# Designing a minibinder against phosphoribosylformylglycinamidine cyclo-ligase

The target is phosphoribosylformylglycinamidine cyclo-ligase from Gammaproteobacteria.

Target sequence: MVEKSEIIDGSKVSDGDVLIALGSSGPHSNGYSLVRKILEVSGCDPQTTELDGKPLADHLLAPTRIYVKSVLELIEKVDVHAIAHLTGGGFWENIPRVLPDNTQAVIDESSWQWPEVFNWLQTAGNVERHEMYRTFNCGVGMIIALPAPEVDKALALLNANGENAWKIGIIKASDSEQRVVIE

Starting binder sequence: RNHEDDEELKAMVEIFIELIEEYGSRIDSKEFIKIIKYLADRYESEEADHYLIELIQFFLRIKRRR

Here is the predicted structure of the unmutated complex.
Amino acid sequence: MVEKSEIIDGSKVSDGDVLIALGSSGPHSNGYSLVRKILEVSGCDPQTTELDGKPLADHLLAPTRIYVKSVLELIEKVDVHAIAHLTGGGFWENIPRVLPDNTQAVIDESSWQWPEVFNWLQTAGNVERHEMYRTFNCGVGMIIALPAPEVDKALALLNANGENAWKIGIIKASDSEQRVVIE
Amino acid sequence: RNHEDDEELKAMVEIFIELIEEYGSRIDSKEFIKIIKYLADRYESEEADHYLIELIQFFLRIKRRR
Repeated sequence: MVEKSEIIDGSKVSDGDVLIALGSSGPHSNGYSLVRKILEVSGCDPQTTELDGKPLADHLLAPTRIYVKSVLELIEKVDVHAIAHLTGGGFWENIPRVLPDNTQAVIDESSWQWPEVFNWLQTAGNVERHEMYRTFNCGVGMIIALPAPEVDKALALLNANGENAWKIGIIKASDSEQRVVIE
Repeated sequence: RNHEDDEELKAMVEIFIELIEEYGSRIDSKEFIKIIKYLADRYESEEADHYLIELIQFFLRIKRRR
């Protein structure tokens, strides 16, 4: 059996590519076991605890955002190199899966603020930062790699299509075993 | 959408991936996008979104020298 990386690695991802994030609506049903455990240990009633003026339950149960149509419209007009869907495994597992060998994603943590529900989960569950990015999307549902000259066009298209899109990082050539850096 | 539609789509995506692995990148890019758009209109669940994104991820890594 031929490994997928040998057959499919016509990836265009390269040094200097820019990473665009698409905002999530919430946990997207990822990390539900940990969420349930945090609620049990905290004794919190998600229907009466409020974040930003609405019940915690509303933050936790926000409908999962659907991205495929926005992504397809982008691909028609921009040279998209890769897309990562931040599901189980979060940043650490889902981003390397879509990158060729010898590249590293460098995520700029200052490029966004976590939605309040993730701050609440971290505090209430005493969850380490590394685990937050493994278990939860922390407000980022998709990451898209594309050439730097196309970034402004891509952001305009995605935002006009109703996404919350921003530049979250870059791709670097790297031999590091650490495929994703969040700094 | 119901659970049966998601399982149907999952099976179709698995077949597409197998065909691409066997035949390489003979699929025209514009035709591929049309197919995925058709499926996205037909299957609108979050599970469907996941499978269709996976197919796009695979397509973006195909070697294309024709």

All structures and binding effects described here are computed predictions, and none come from measurements.

## Helix 3 and the loop that follows

The first step is D41E/L60W/I62T, and its predicted outcome is a large loss of binding. Before the change, D41 in binder helix 2 forms a salt bridge with target K69, L60 in helix 3 rests against target A82 and I83, and the loop residue I62 grazes target I8 and G10. The variant cannot be placed reliably on the target. Tryptophan may be too bulky for the leucine's site, though any of the three changes could contribute.

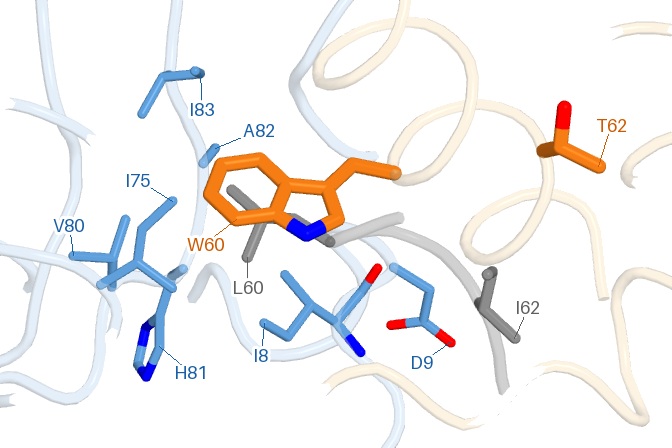
L60W and I62T near target I8, A82 and I83, with old side chains in gray, new ones in orange and target residues in blue. The close-ups each come from a single predicted structure, whose polar contacts are dashed; some don't hold up in repeat predictions, and the text doesn't count them.

D49E/Q57M likely disfavors complex formation, by a wide margin. In helix 3, E49 keeps the aspartate's hydrogen bonds to the backbone of target Y67 and V68 and adds one to H85. M57 lies against target A82 and I83, but gives up the glutamine's hydrogen bond to the I83 backbone and its contact with V98. Methionine cannot replace an amide as a partner for a strand's backbone, which may explain the loss.

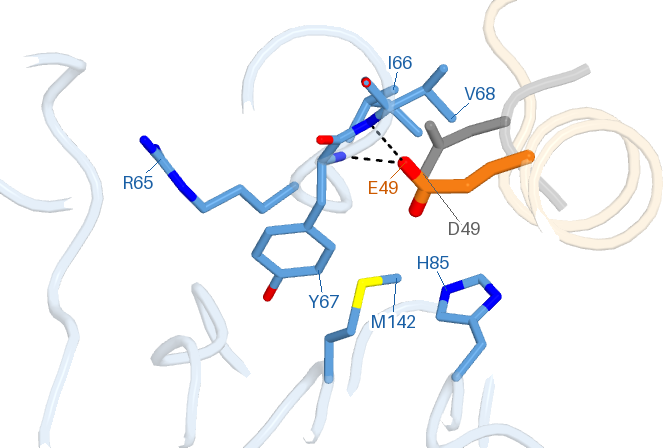
D49E beside target I66, Y67, V68 and H85.

Carrying D49N/F58N/R61K, the binder probably binds no differently from the best design so far, still the starting sequence. N49 touches target I66 without the backbone hydrogen bonds, and binder position 58 makes no lasting contact either way. At the end of helix 3, R61 has a salt bridge to target D9 and hydrogen bonds to the backbone of G10, R97 and L99, whereas K61 only brushes G10 and R97. These polar contacts seem dispensable, unless new ones from binder I56 and L60 to target V71 and I75 compensate.

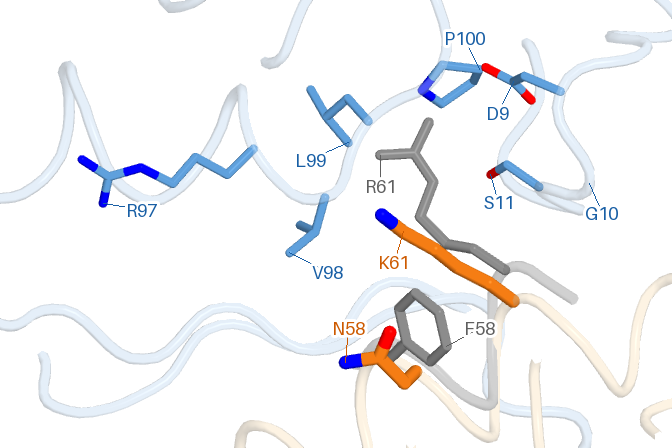
R61K and F58N, shown with target D9, G10, R97 and L99.

Predicted affinity for the D49E/F58K/I62V variant goes up. E49 holds the backbone of target Y67 and V68 as aspartate does, and its longer side chain reaches H85. An acid suits this spot because the first turn of a helix exposes backbone NH groups. Binder K58 stays clear of the target and V62 only skims it, while E22 and H50 gain contacts with target K4 and T87. No single change can take the credit, but the earlier loss with D49E/Q57M now points toward Q57M. This becomes the best design so far, and all three changes carry forward.

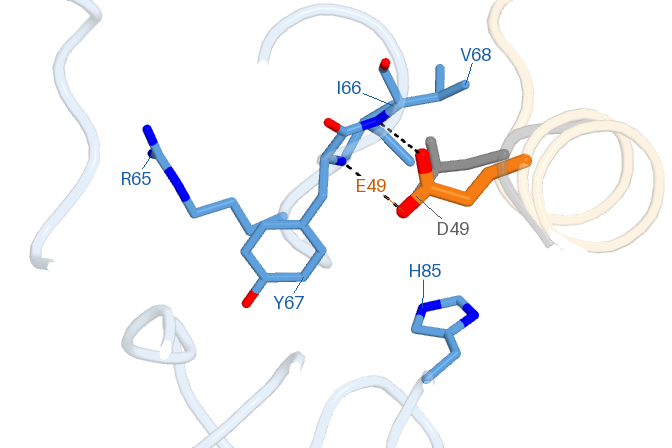
D49E with target R65, I66, Y67, V68 and H85.

With R26T/E49P/L52F in place, predicted binding is far weaker than for the best design so far. No dependable binding arrangement emerges. The binder's loop residue R26 starts out only grazing target V2, E3 and K4, so the helix 3 changes are likelier causes. Proline removes the acid at 49 and may distort the helix, while phenylalanine could crowd the place where binder L52 meets target V68.

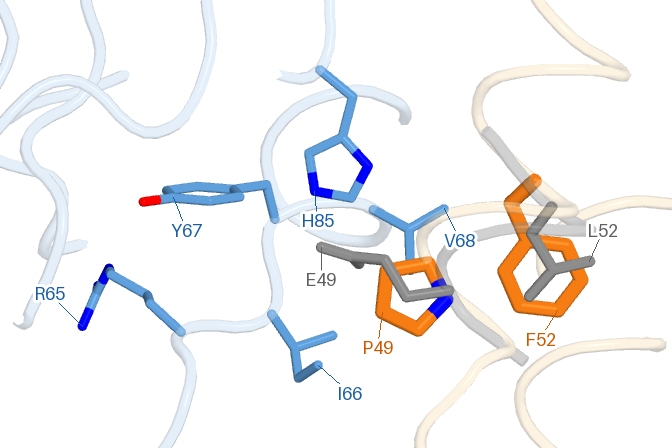
E49P and L52F overlaid on the earlier design's pose, near target I66, Y67 and V68.

For the E49L/V62K variant, the interface is predicted to bind no differently. L49 keeps contact with target I66 and H85 but cannot hydrogen-bond to the Y67 and V68 backbone. Binder K62 only brushes target G10. Together with the asparagine variant, this suggests that the hydrogen bonds from position 49 are optional. Neither change is kept.

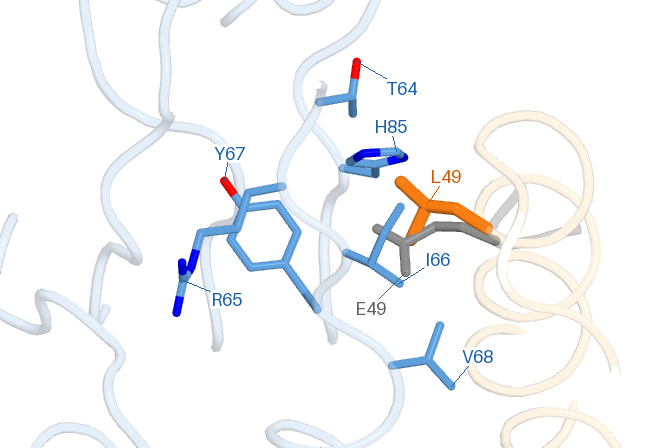
E49L among target I66, Y67, V68 and H85.

The predicted outcome of E49D/L60H/R61T is a large loss of binding. The model finds no convincing position for the binder. Aspartate at 49 works in the starting design, which directs suspicion to the other end of helix 3. Histidine puts a polar ring where binder L60 meets target A82 and I83, and T61 is probably too short to reach the target R97 backbone as arginine does.

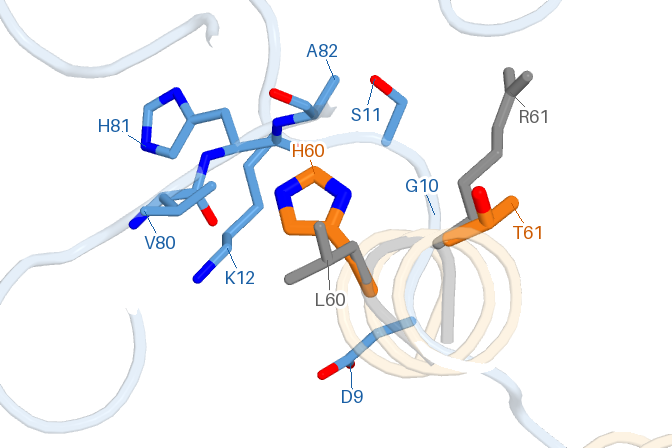
L60H and R61T superimposed on the earlier design's pose, with target G10, H81 and A82.

## The helix 1 edge and the face of helix 3

Y23D/R26K likely leaves complex formation unaffected. Y23 in binder helix 1 lies against target K4, and R26 in the next loop lightly touches V2 through K4. Neither replacement holds a contact, and binder E22 also leaves K4. The target's N-terminal segment therefore appears to contribute little, and the changes are dropped.

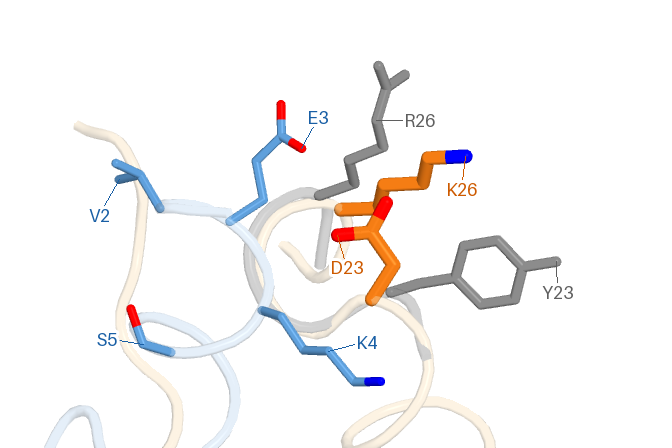
R26K and Y23D next to target V2, E3, K4 and S5.

Carrying I56A/R65Q, the binder is probably much weaker than the best design so far. I56, in the middle of helix 3, fits against target L72 and I83, while alanine only just reaches I83. Binder position 65 has no lasting target contact with either side chain. The likeliest explanation is that alanine leaves a gap in a hydrophobic patch, which a new contact from binder L60 to target I75 does not make up for.

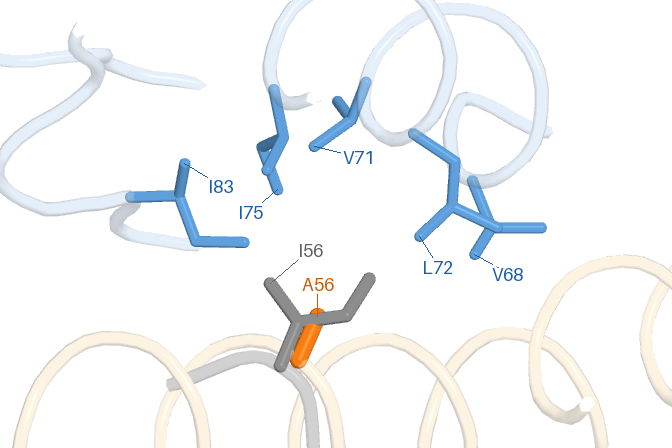
I56A facing target V68, V71, L72, I75 and I83.

Predicted affinity for the L52I/R61W variant goes down. Binder I52 still meets target V68. W61 trades hydrogen bonds to the backbone of target G10 and R97 for contact with L99 and P100. The binder also shifts, so that its A40 leaves target K69 and its I53 leaves I83. Since lysine is tolerated at 61, the bulky ring may matter more than the missing bonds, although a role for L52I cannot be excluded.

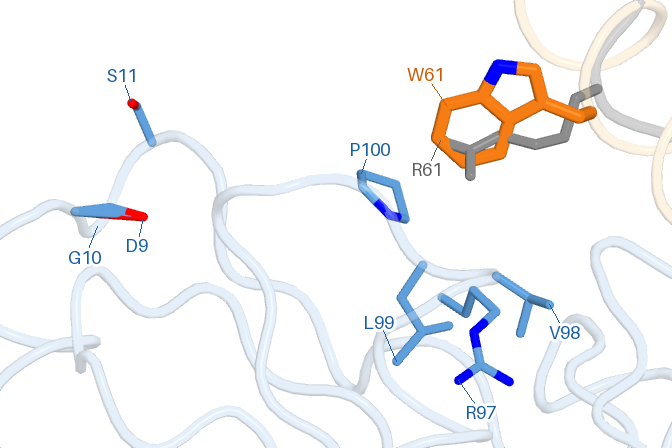
R61W beside target G10, R97, L99 and P100.

## Helix 2 and the start of helix 3

With I33P/D41S/R65I in place, predicted binding is about the same as for the best design so far. In helix 2, P33 gives up the isoleucine's contacts with target I75 and E76 and only grazes L72. S41 loses the salt bridge to target K69, and binder I65 stays off the target. Those helix 2 contacts appear secondary. The tolerance at 65 also supports I56A as the cause of the loss with I56A/R65Q. None of these changes carries forward.

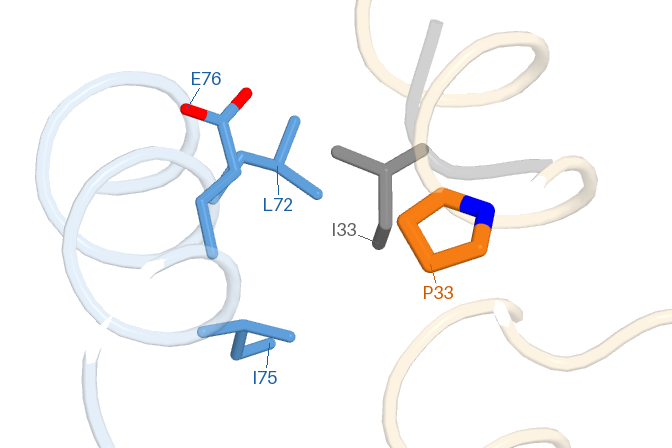
I33P near target L72, I75 and E76.

For the E46N/E49I/R64K variant, the interface is predicted to bind far worse. Its placement on the target becomes uncertain. The changes remove both acids near the start of helix 3: E46, which hydrogen-bonds to target T64, and E49. Binder R64 makes only a glancing contact with target I8. Because leucine is tolerated at 49, the loss of E46 or isoleucine's branching close to the backbone is a better explanation than losing the acid at 49 alone.

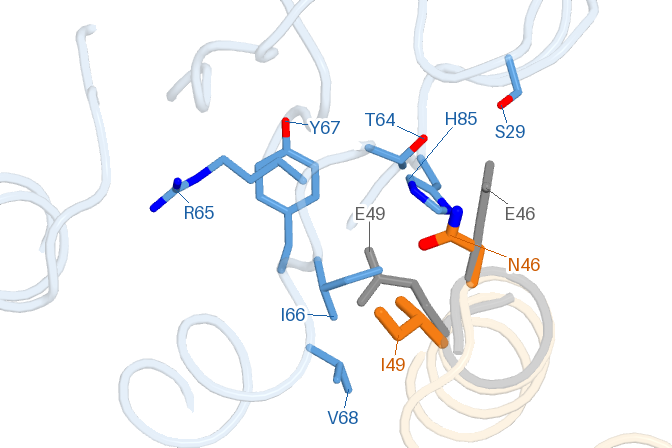
E49I and E46N laid over the earlier design's pose, with target T64, I66, Y67 and H85.

The predicted outcome of E21I/K37Y/L60F is a large loss of binding. No reliable complex is obtained. E21 in binder helix 1 has only a faint contact with target I8, but tyrosine at 37 removes a salt bridge to target E76, and phenylalanine replaces the leucine against A82 and I83. Every ring tried at binder position 60 accompanies this kind of result. That suggests a tight site, although each is tested alongside other changes.

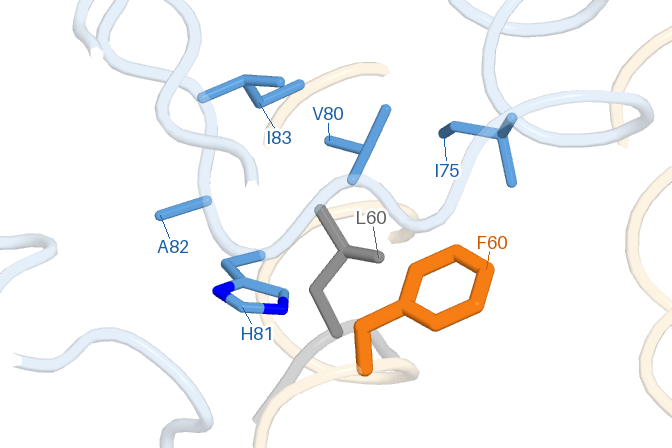
L60F placed on the earlier design's pose, near target I75, A82 and I83.

S25V/E46H likely disfavors complex formation strongly. The binder's loop residue S25 only brushes target S5, and valine makes no lasting contact. H46 still lies against target T64 but loses the glutamate's hydrogen bond to it. Both replacements of E46 come with large predicted losses, so its carboxylate probably helps anchor this end of helix 3.

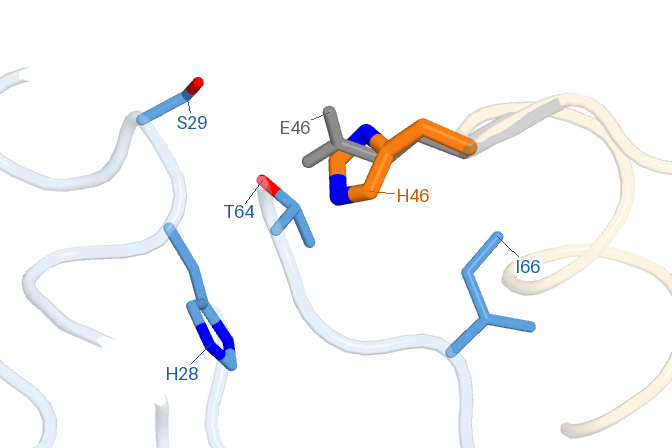
E46H with target H28, S29, T64 and I66.

Carrying I15R/I36T, the binder is probably stronger than the best design so far. Position 15 in binder helix 1 stays off the target, and T36 in helix 2 touches target L72 just as isoleucine does. Elsewhere, binder L60 gains target I75, while E22 and H50 lose K4 and T87. The contacts do not clearly explain the gain or separate the two changes. Both carry forward in the new best design so far.

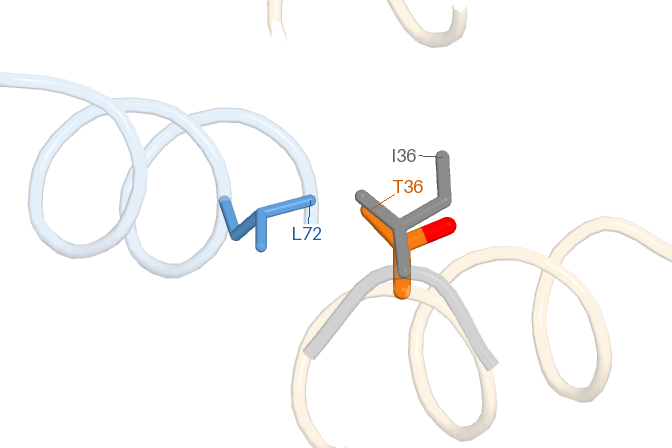
I36T against target L72.

## The interface rim and the binder's ends

Predicted affinity for the K37R/E49K/R64E variant goes down. Binder K37 lies along target L72 and forms a salt bridge with E76, whereas R37 only skims L72, E73 and E76. K49 touches target I66 and V68 but loses H85 and the backbone hydrogen bonds. Binder position 64 is off the target before and after. Uncharged residues can be tolerated at 49, but a positive charge may sit badly at the start of the target helix, where backbone NH groups point outward.

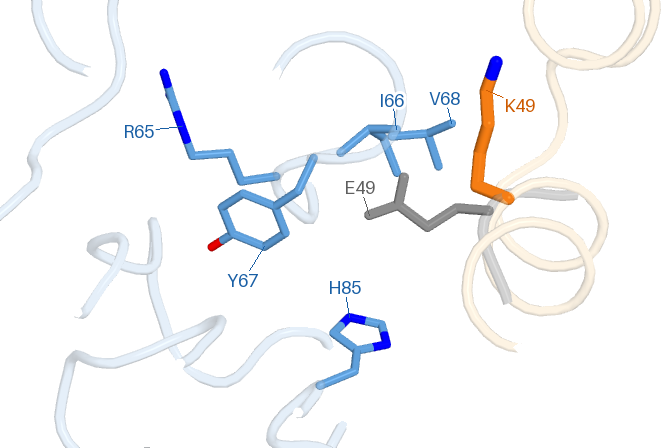
E49K beside target I66, Y67, V68 and H85.

With R1N/H50V/R66Q in place, predicted binding is about the same as for the best design so far. Binder residues 1 and 66 are the chain ends and hold no target contact. In helix 3, H50 lightly touches target H85 and T87, and valine grazes only H85. Little at the interface changes, and the variant is not kept.

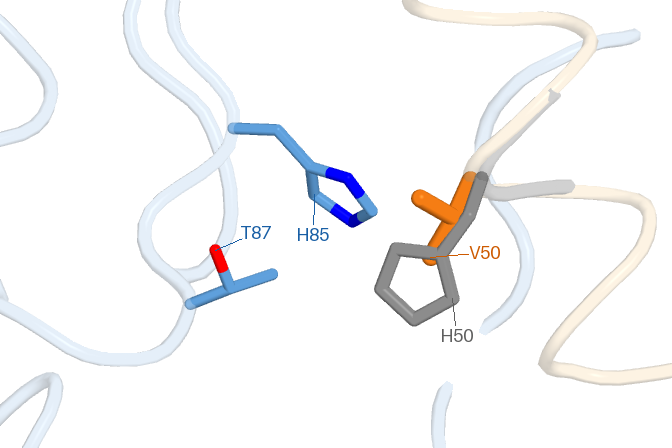
H50V near target H85 and T87.

For the K37R/R66Q variant, the interface is predicted to bind no differently. This time binder R37 keeps the salt bridge to target E76, though not the lysine's contact with L72, and Q66 stays clear of the target. Either basic residue seems to serve at 37, which points to E49K, or possibly R64E, in the earlier loss with K37R/E49K/R64E. The best design so far stands.

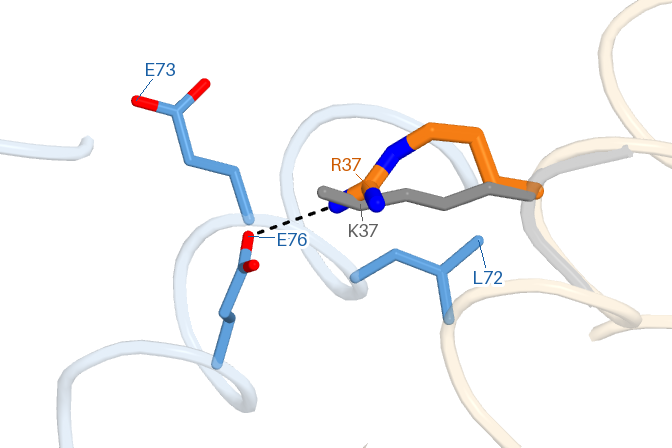
K37R with target L72, E73 and E76.

## What the target wants from a binder

The best design overall carries I15R/I36T/D49E/F58K/I62V. It is predicted to bind better than the starting design, and its interface is modelled with confidence.

Final binder sequence: RNHEDDEELKAMVERFIELIEEYGSRIDSKEFIKITKYLADRYESEEAEHYLIELIQKFLRVKRRR

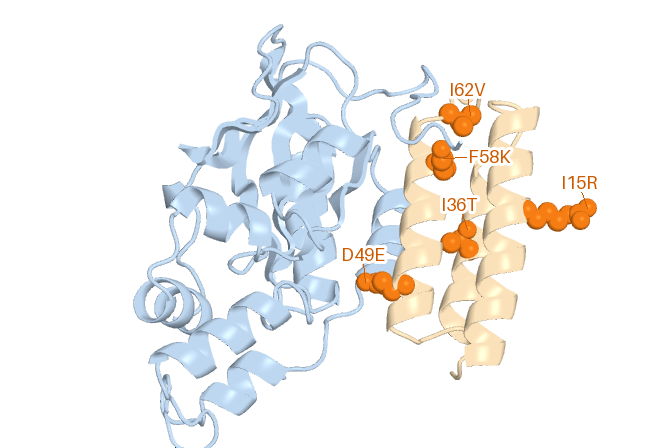
The whole final complex, with the target in pale blue, the binder in pale orange and side chains that differ from the start as orange spheres.

The predictions favor an aliphatic face on binder helix 3. L52, I53, I56 and L60 together cover target V68, V71, L72, I75, A82, I83, H85 and M142. Position 56 appears to need more bulk than alanine, and position 60 does best with leucine. I53 is never varied, so its role rests on its contacts alone.

Around that face, the predictions favor polar anchors: glutamate at binder 46 for target T64, and glutamine at 57 for the target I83 backbone. The best design has glutamate at 49, although aspartate, asparagine and leucine also appear workable. Arginine or lysine suits 61, and either suits 37 opposite target E76. Binder positions 23, 26, 33, 41 and 50 and the chain ends look more forgiving.

The predictions argue against rings at binder 60, alanine at 56, methionine at 57, and asparagine or histidine at 46. Proline, isoleucine or lysine at 49, threonine or tryptophan at 61, and replacements of L52 also appear only in variants predicted to bind worse. Every step combines changes, so these preferences are inferences, firmest where several variants agree.